# Editing a minibinder against a Rhodobacterales antitoxin

The starting design is a helical minibinder of 63 residues, and its target is an MbcA/ParS/Xre antitoxin family protein from Rhodobacterales. Nothing here was tested at the bench: the structures and all effects on binding are a model's predictions.

Target sequence: MPNTSDCDWAPLSRSAPNRTRLSAPALRAFQNIADHWGLDQKQRIAVLGSPARSTYHTWMRKARAEQAVTLSQDTLLRLSAVLGIYKNLSILFCDRAETLRWLNSAHCCTAFRGASPMYFITYGTQDGLMTVRRYLDGWRQGHVGQGVAEGSFIPVTEEDLVFVSKGETNPLSI

Starting binder sequence: NPPKGYDLEALIEELKAKAKEGEEEFKKAFERISKFLRENGASPEDKMQFNATAYQLLQELKQ

Predicted complex (target, then binder):
Amino acid sequence: MPNTSDCDWAPLSRSAPNRTRLSAPALRAFQNIADHWGLDQKQRIAVLGSPARSTYHTWMRKARAEQAVTLSQDTLLRLSAVLGIYKNLSILFCDRAETLRWLNSAHCCTAFRGASPMYFITYGTQDGLMTVRRYLDGWRQGHVGQGVAEGSFIPVTEEDLVFVSKGETNPLSI
Amino acid sequence: NPPKGYDLEALIEELKAKAKEGEEEFKKAFERISKFLRENGASPEDKMQFNATAYQLLQELKQ
Repeated sequence: MPNTSDCDWAPLSRSAPNRTRLSAPALRAFQNIADHWGLDQKQRIAVLGSPARSTYHTWMRKARAEQAVTLSQDTLLRLSAVLGIYKNLSILFCDRAETLRWLNSAHCCTAFRGASPMYFITYGTQDGLMTVRRYLDGWRQGHVGQGVAEGSFIPVTEEDLVFVSKGETNPLSI
Repeated sequence: NPPKGYDLEALIEELKAKAKEGEEEFKKAFERISKFLRENGASPEDKMQFNATAYQLLQELKQ
């Protein structure tokens, strides 16, 4: 039987059983990432696609209690992008201070056009998240500063959820 | 622009050579070169390139 932990989230998120399996762990990982990035509640809600505030709190409560949550495909794809960004940052930067400085600084390159990566992450669109994701994936693939074509992402896996849930930020120190 | 005090391509080739010697030698070289780059004011782009290469080599070592 194929091991779904090695598969890209995008195809998996089309199936409700897979969404149910992924949703609560992904929300817990998101809480850790959002804490690491210093996001306030308004920013967290925007990243997740602007659910109603009560819906957001219900999701987080159920995830913390290990109760079942089934997120939409759009919300899970947003979470996949966030996890991909976080993993890439953990690979590309040696410490949290350098990571946060990069995230919050303006960059004049074609991808960011004088805005910060954090502006794109918290803008509230899938496209904003993917702008940052593609840019960072490009660095990992040797495409310095150019990003990758849509659909050429380095896959996010369930092992990445375990890594983030432990609070570790540097996979090279494992 | 003043010249760099290091050659990133040469440092990357050194890391690749140490990776062929094994994971222990790779990790020692990675830590030494990472420290060297920080102490010599390496640009964020050079550090990102070095770290991306190191991660790729580590994944190959674990296969």

The binder meets the target mainly through its third helix. Its Met48 rests against the target's Leu92, Phe93 and Trp139, and its Glu45 and Gln49 also lie against Trp139. The binder's Lys47 forms a salt bridge with the target's Glu98, while Asn51 packs against the target's Leu92 and hydrogen bonds to its backbone. Farther along the helix, Tyr55 touches the target's Ile91 and Pro171. Leu58, joined by Phe30 from the binder's second helix, meets the target's Leu172.

Each variant carries one edit to the binder and is compared with the reference, the best design so far. At first, that is the starting design.

1. Methionine 48 to valine makes the modelled interface deteriorate. In the third helix, Met48 reaches a hydrophobic patch formed by the target's Leu92, Phe93 and Trp139. With valine, the calculation finds no convincing placement for the binder. Valine is also hydrophobic, but it is shorter and branches beside the backbone, so it probably fills this space less well.

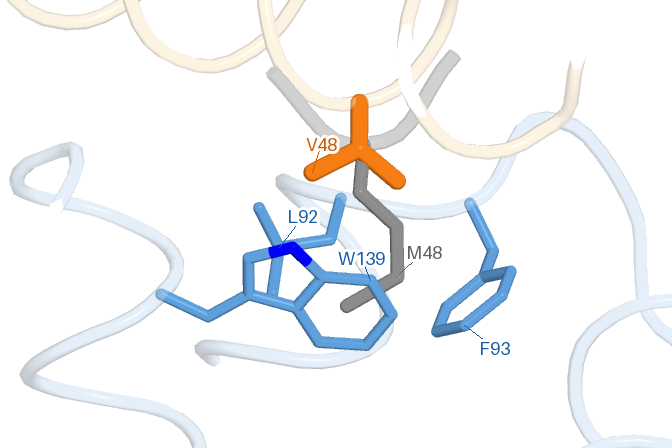
Methionine 48 to valine beside the target's Leu92, Phe93 and Trp139, with the old side chain in gray, the new one in orange and target residues in blue. Here and below, any dashes link polar atoms that lie close in one sampled model; some don't hold up in repeat predictions, and the text doesn't count them.

2. Methionine 48 to tryptophan is disfavored by the calculation. Again the binder has no dependable position, so no new contacts can be set against methionine's packing on the target's Leu92, Phe93 and Trp139. Tryptophan offers plenty of nonpolar surface, but its rigid rings may not adapt to the patch as a flexible chain can.

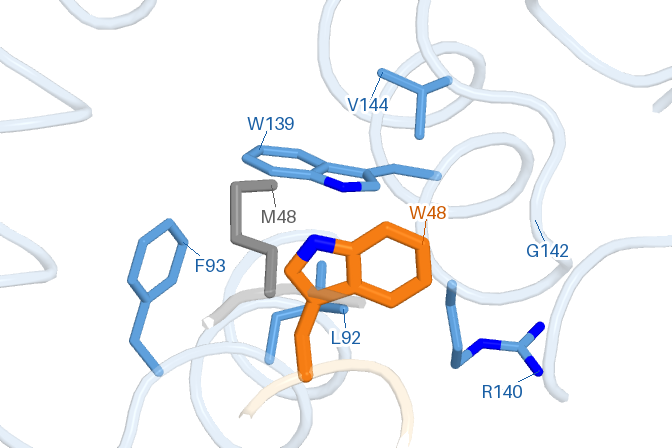
Methionine 48 to tryptophan, with the target's Leu92, Phe93, Trp139 and Arg140.

3. With glutamate 45 to asparagine, the modelled interaction gets weaker. Glu45, early in the third helix, lies against the target's Trp139, whereas the variant's placement is uncertain. Even a charged residue can pack on a ring through its methylene groups. Asparagine is shorter and less suited to a helix, and either difference could contribute.

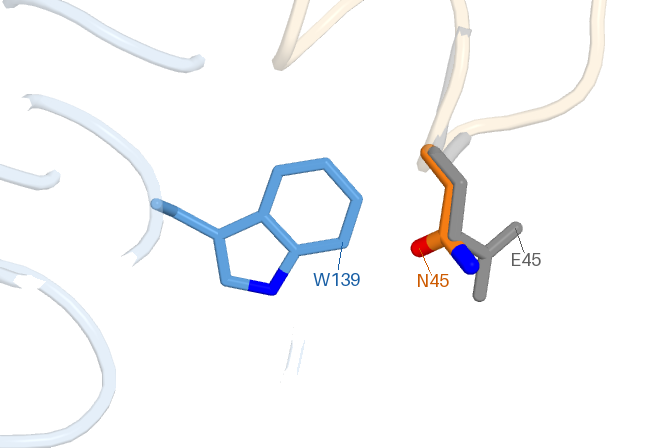
Glutamate 45 to asparagine, with the target's Trp139.

4. Arginine 38 to histidine leaves the modelled interface about the same. This position is in the binder's second helix, and neither side chain keeps a consistent contact with the target. The long, positive arginine seems to contribute little there. The starting design remains the reference.

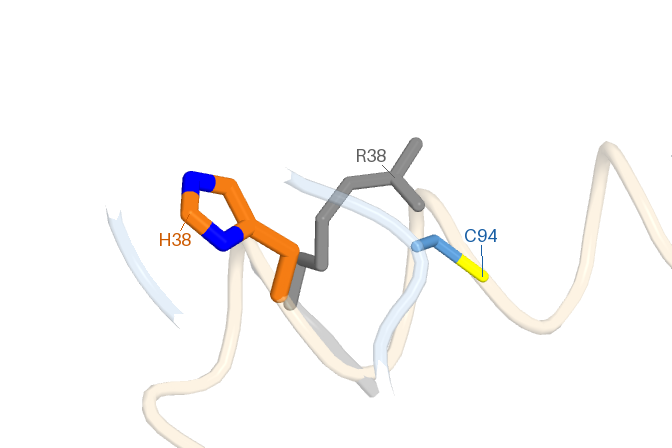
Arginine 38 to histidine, with the target's Cys94.

5. Alanine 52 to leucine is computed to be roughly neutral. From the third helix, Ala52 only grazes the target's Leu92, Trp139 and Arg140, while leucine packs against Arg140. There is apparently room for a larger side chain, but the added contact brings no clear gain and the edit is not kept.

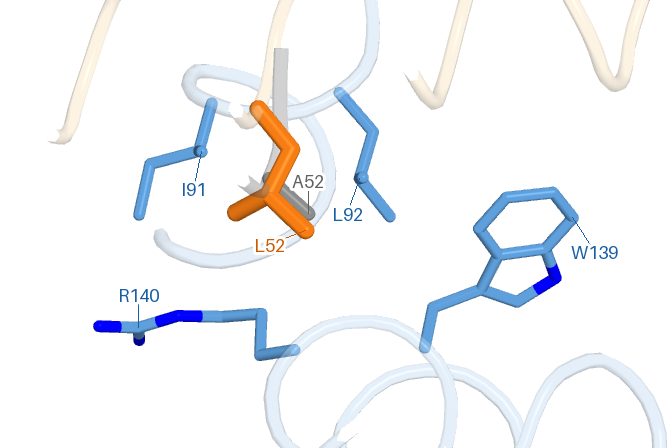
Alanine 52 to leucine, with the target's Ile91, Leu92, Trp139 and Arg140.

6. The calculation is largely indifferent to arginine 38 to methionine. Like arginine and histidine, methionine makes no lasting contact with the target. Elsewhere, the binder's Lys27 comes to rest against the target's Ile174, without evident benefit. Position 38 appears tolerant because it sits outside the interface, and the reference keeps its arginine.

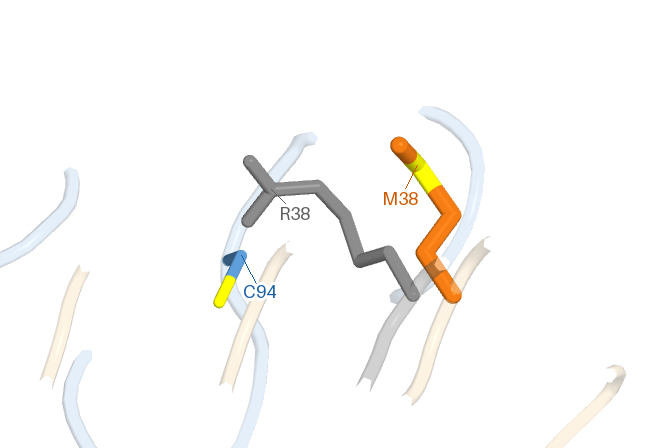
Arginine 38 to methionine, with the target's Cys94.

7. On changing tyrosine 55 to leucine, the modelled interface deteriorates sharply. Tyr55 extends from the third helix to the target's Ile91 and Pro171, but the leucine variant cannot be placed reliably. A flat aromatic ring is a good partner for such nonpolar side chains, especially proline. Leucine may lack the reach or shape to replace it.

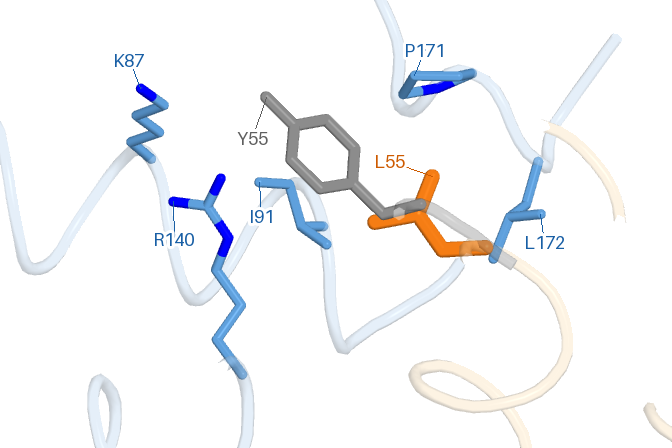
Tyrosine 55 to leucine, with the target's Lys87, Ile91, Pro171 and Leu172.

8. Alanine 54 to leucine is strongly disfavored by the calculation. Ala54, also in the third helix, just brushes the target's Leu172, and with leucine the binding arrangement becomes uncertain. Crowding is a plausible cause, either against the target or within the binder. A light contact need not mean there is space to fill.

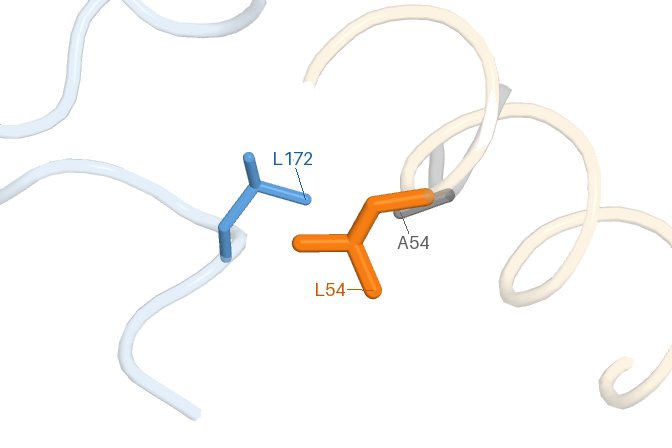
Alanine 54 to leucine, with the target's Leu172.

9. With proline 44 to phenylalanine, the modelled interface improves greatly. Pro44, at the start of the third helix, has no stable contact with the target. Phenylalanine packs against the target's Phe93, Arg101, Trp102 and His107, whose rings and flat guanidinium group likely suit an aromatic partner. Elsewhere, the binder's Gln56 gains a hydrogen bond to the backbone of the target's Arg140, and the binder's Lys47 now lies near the target's Arg101, which is also positive. This variant becomes the reference.

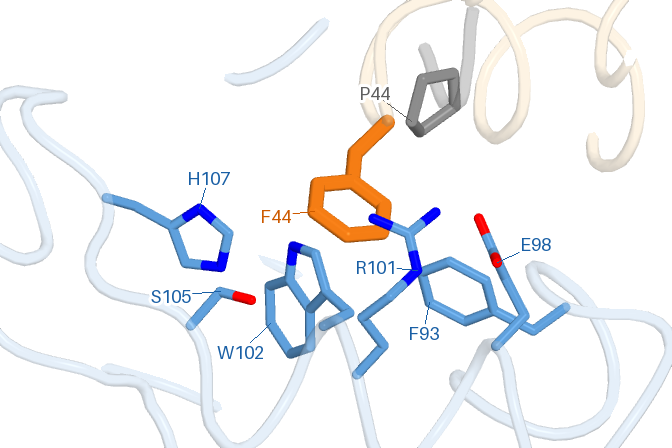
Proline 44 to phenylalanine, with the target's Phe93, Arg101, Trp102 and His107.

10. Tyrosine 55 to isoleucine is computed to be highly unfavorable. Isoleucine keeps the contact with the target's Ile91 but touches Leu172 in place of Pro171. The binder also loses Gln49's packing on the target's Trp139 and Gln56's hydrogen bond to the Arg140 backbone. Taken with the leucine variant, this suggests that tyrosine helps seat the helix in a way these smaller aliphatic side chains cannot.

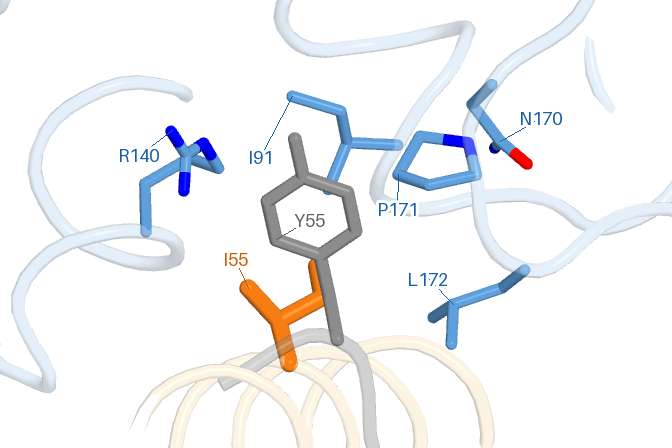
Tyrosine 55 to isoleucine, with the target's Ile91, Arg140, Pro171 and Leu172.

11. With lysine 47 to threonine, the modelled interaction gets stronger. In the third helix, Lys47 packs against the target's Glu98 and forms a salt bridge with it, but also sits close to the positive Arg101. Threonine gives up all of this and packs against the target's Phe93. Relief from charge repulsion, the new packing, or both may outweigh the lost salt bridge. The reference now carries Phe44 and Thr47.

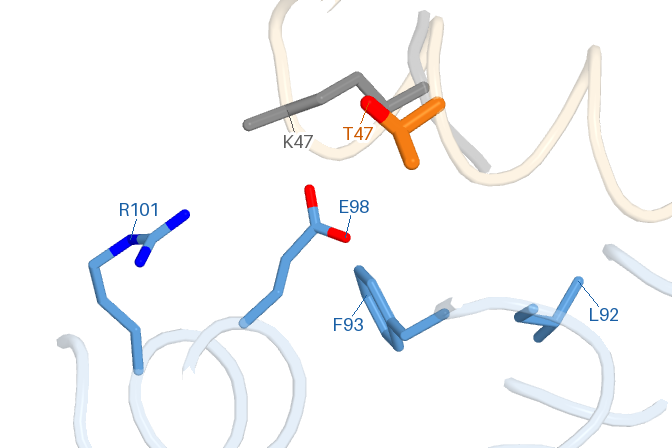
Lysine 47 to threonine, with the target's Phe93, Glu98 and Arg101.

12. Methionine 48 to glutamine makes the modelled interaction much weaker. Methionine's contacts with the target's Leu92, Phe93 and Trp139 give way to a complex with no trustworthy arrangement. Glutamine is similar in length and flexibility but ends in a polar amide, which is probably costly to bury in this patch. Reach alone does not seem to be enough.

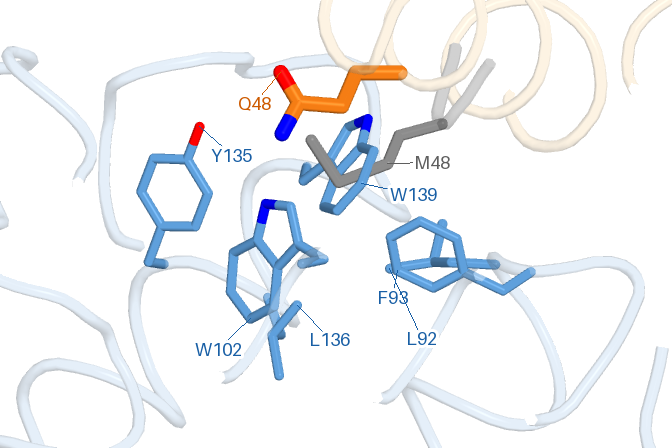
Methionine 48 to glutamine, with the target's Leu92, Phe93, Tyr135 and Trp139.

13. Phenylalanine 26 to leucine makes little difference to the modelled interface. From the second helix, Phe26 only skims the target's Leu172, and leucine has no regular contact with the target. The lost touch appears to be minor, and the reference stays as it is.

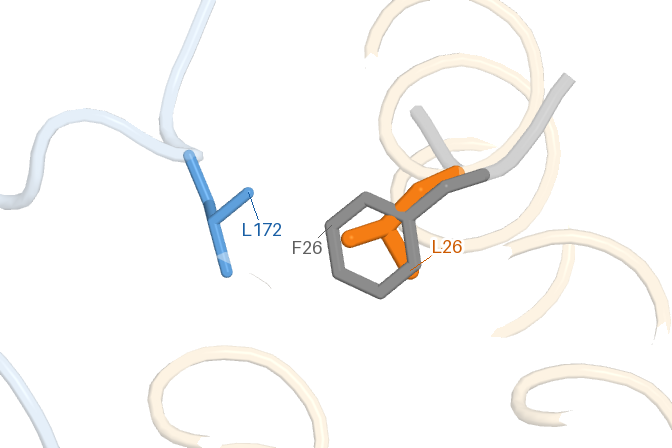
Phenylalanine 26 to leucine, with the target's Leu172.

14. For glutamine 56 to arginine, the computed outcome is essentially unchanged. Both side chains hydrogen bond from the third helix to the backbone of the target's Arg140, and in the variant the binder's Ala52 also packs against that residue. Either hydrogen bond donor seems able to do the job. Gln56 is retained.

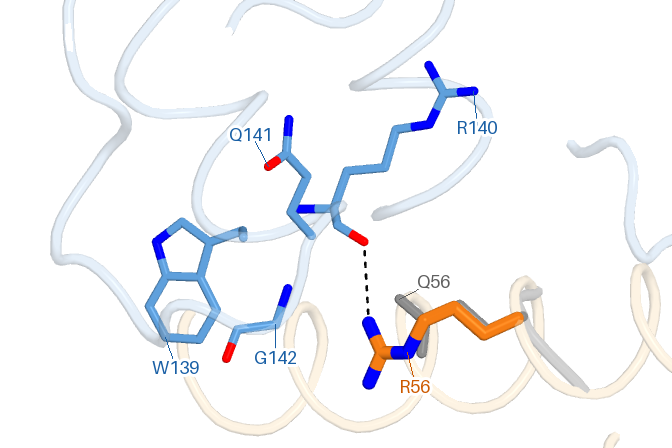
Glutamine 56 to arginine, with the target's Trp139, Arg140 and Gln141.

15. Methionine 48 to valine, this time alongside Phe44 and Thr47, is heavily disfavored by the calculation. Valine still touches the target's Leu92, Phe93 and Trp139, but the surrounding contacts shift. The binder's Phe30, Glu45 and Thr47 lose their packing on the target's Leu172, Trp139 and Phe93, respectively, while its Ala52 picks up Arg140 and its Leu58 picks up Ile174. One reading is that the binder must move for the shorter side chain to reach the patch, spoiling the fit elsewhere.

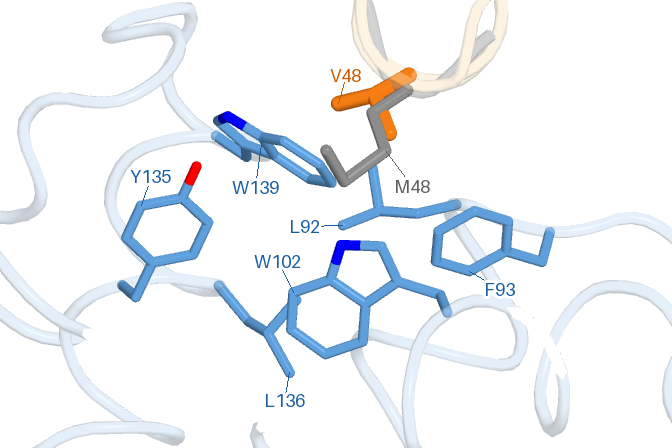
Methionine 48 to valine, with the target's Leu92, Phe93, Trp102 and Trp139.

16. The modelled interface deteriorates markedly with phenylalanine 44 to methionine. Methionine keeps the contact with the target's Trp102 but lets go of Phe93, Arg101 and His107. The binder's Met48 gains a contact with Trp102, while its Thr47 loses Phe93. A slender chain suits position 48, but here it probably cannot cover the surface that a ring does.

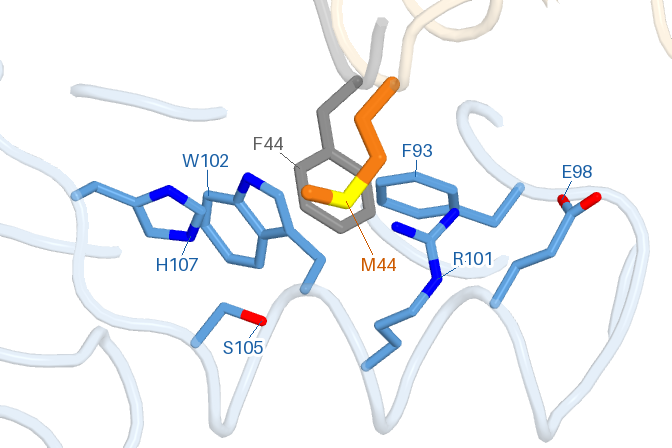
Phenylalanine 44 to methionine, with the target's Phe93, Arg101, Trp102 and His107.

17. Phenylalanine 44 to tyrosine is computed to be about as favorable as the reference. Tyrosine holds on to the target's Phe93, Trp102 and His107, though not Arg101. The binder's Met48 gains the target's Tyr135, and its Thr47 loses Phe93. The aromatic ring therefore looks like the important feature, with the hydroxyl tolerated but offering no clear advantage. Phe44 stays.

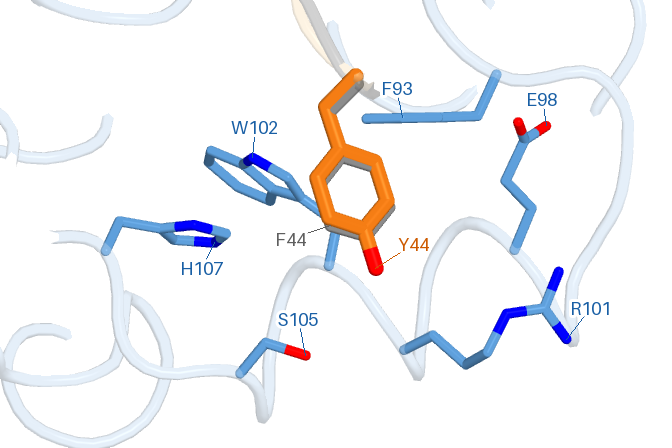
Phenylalanine 44 to tyrosine, with the target's Phe93, Arg101, Trp102 and His107.

The best design overall is variant 11, which combines proline 44 to phenylalanine with lysine 47 to threonine. Its interface is predicted with confidence and is computed to be far more favorable than that of the starting design.

Final binder sequence: NPPKGYDLEALIEELKAKAKEGEEEFKKAFERISKFLRENGASFEDTMQFNATAYQLLQELKQ

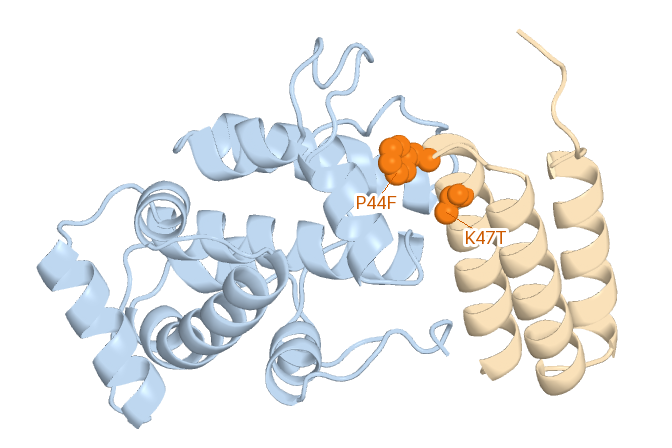
The whole final complex, with the target in pale blue, the binder in pale orange and the side chains that differ from the start as orange spheres.

For this target, the predictions favor a helix that lays well-fitted side chains along a largely hydrophobic, aromatic surface. At binder position 44 they favor phenylalanine or tyrosine, facing the target's Phe93, Trp102 and His107. At 48 they favor methionine, long, flexible and nonpolar, against the target's Leu92, Phe93 and Trp139. At 55 they favor tyrosine beside the target's Ile91.

Around these anchors, the calculation prefers a small, neutral threonine to lysine at 47, glutamate to asparagine at 45, and alanine to leucine at 54. Either glutamine or arginine at 56 can hydrogen bond to the backbone of the target's Arg140. The binder's Asn51 holds the target's Leu92 backbone, its Phe30 and Leu58 meet Leu172, and its Glu31 meets Ile174, though none of these was edited. Binder positions 26, 38 and 52 accept the substitutions tried without a predicted gain.

The predictions argue against replacing the rings at 44 and 55 with non-aromatic side chains, putting a short, bulky or polar residue at 48, or crowding position 54. They also suggest caution with a positive charge near the target's Arg101, even one that makes a salt bridge with Glu98.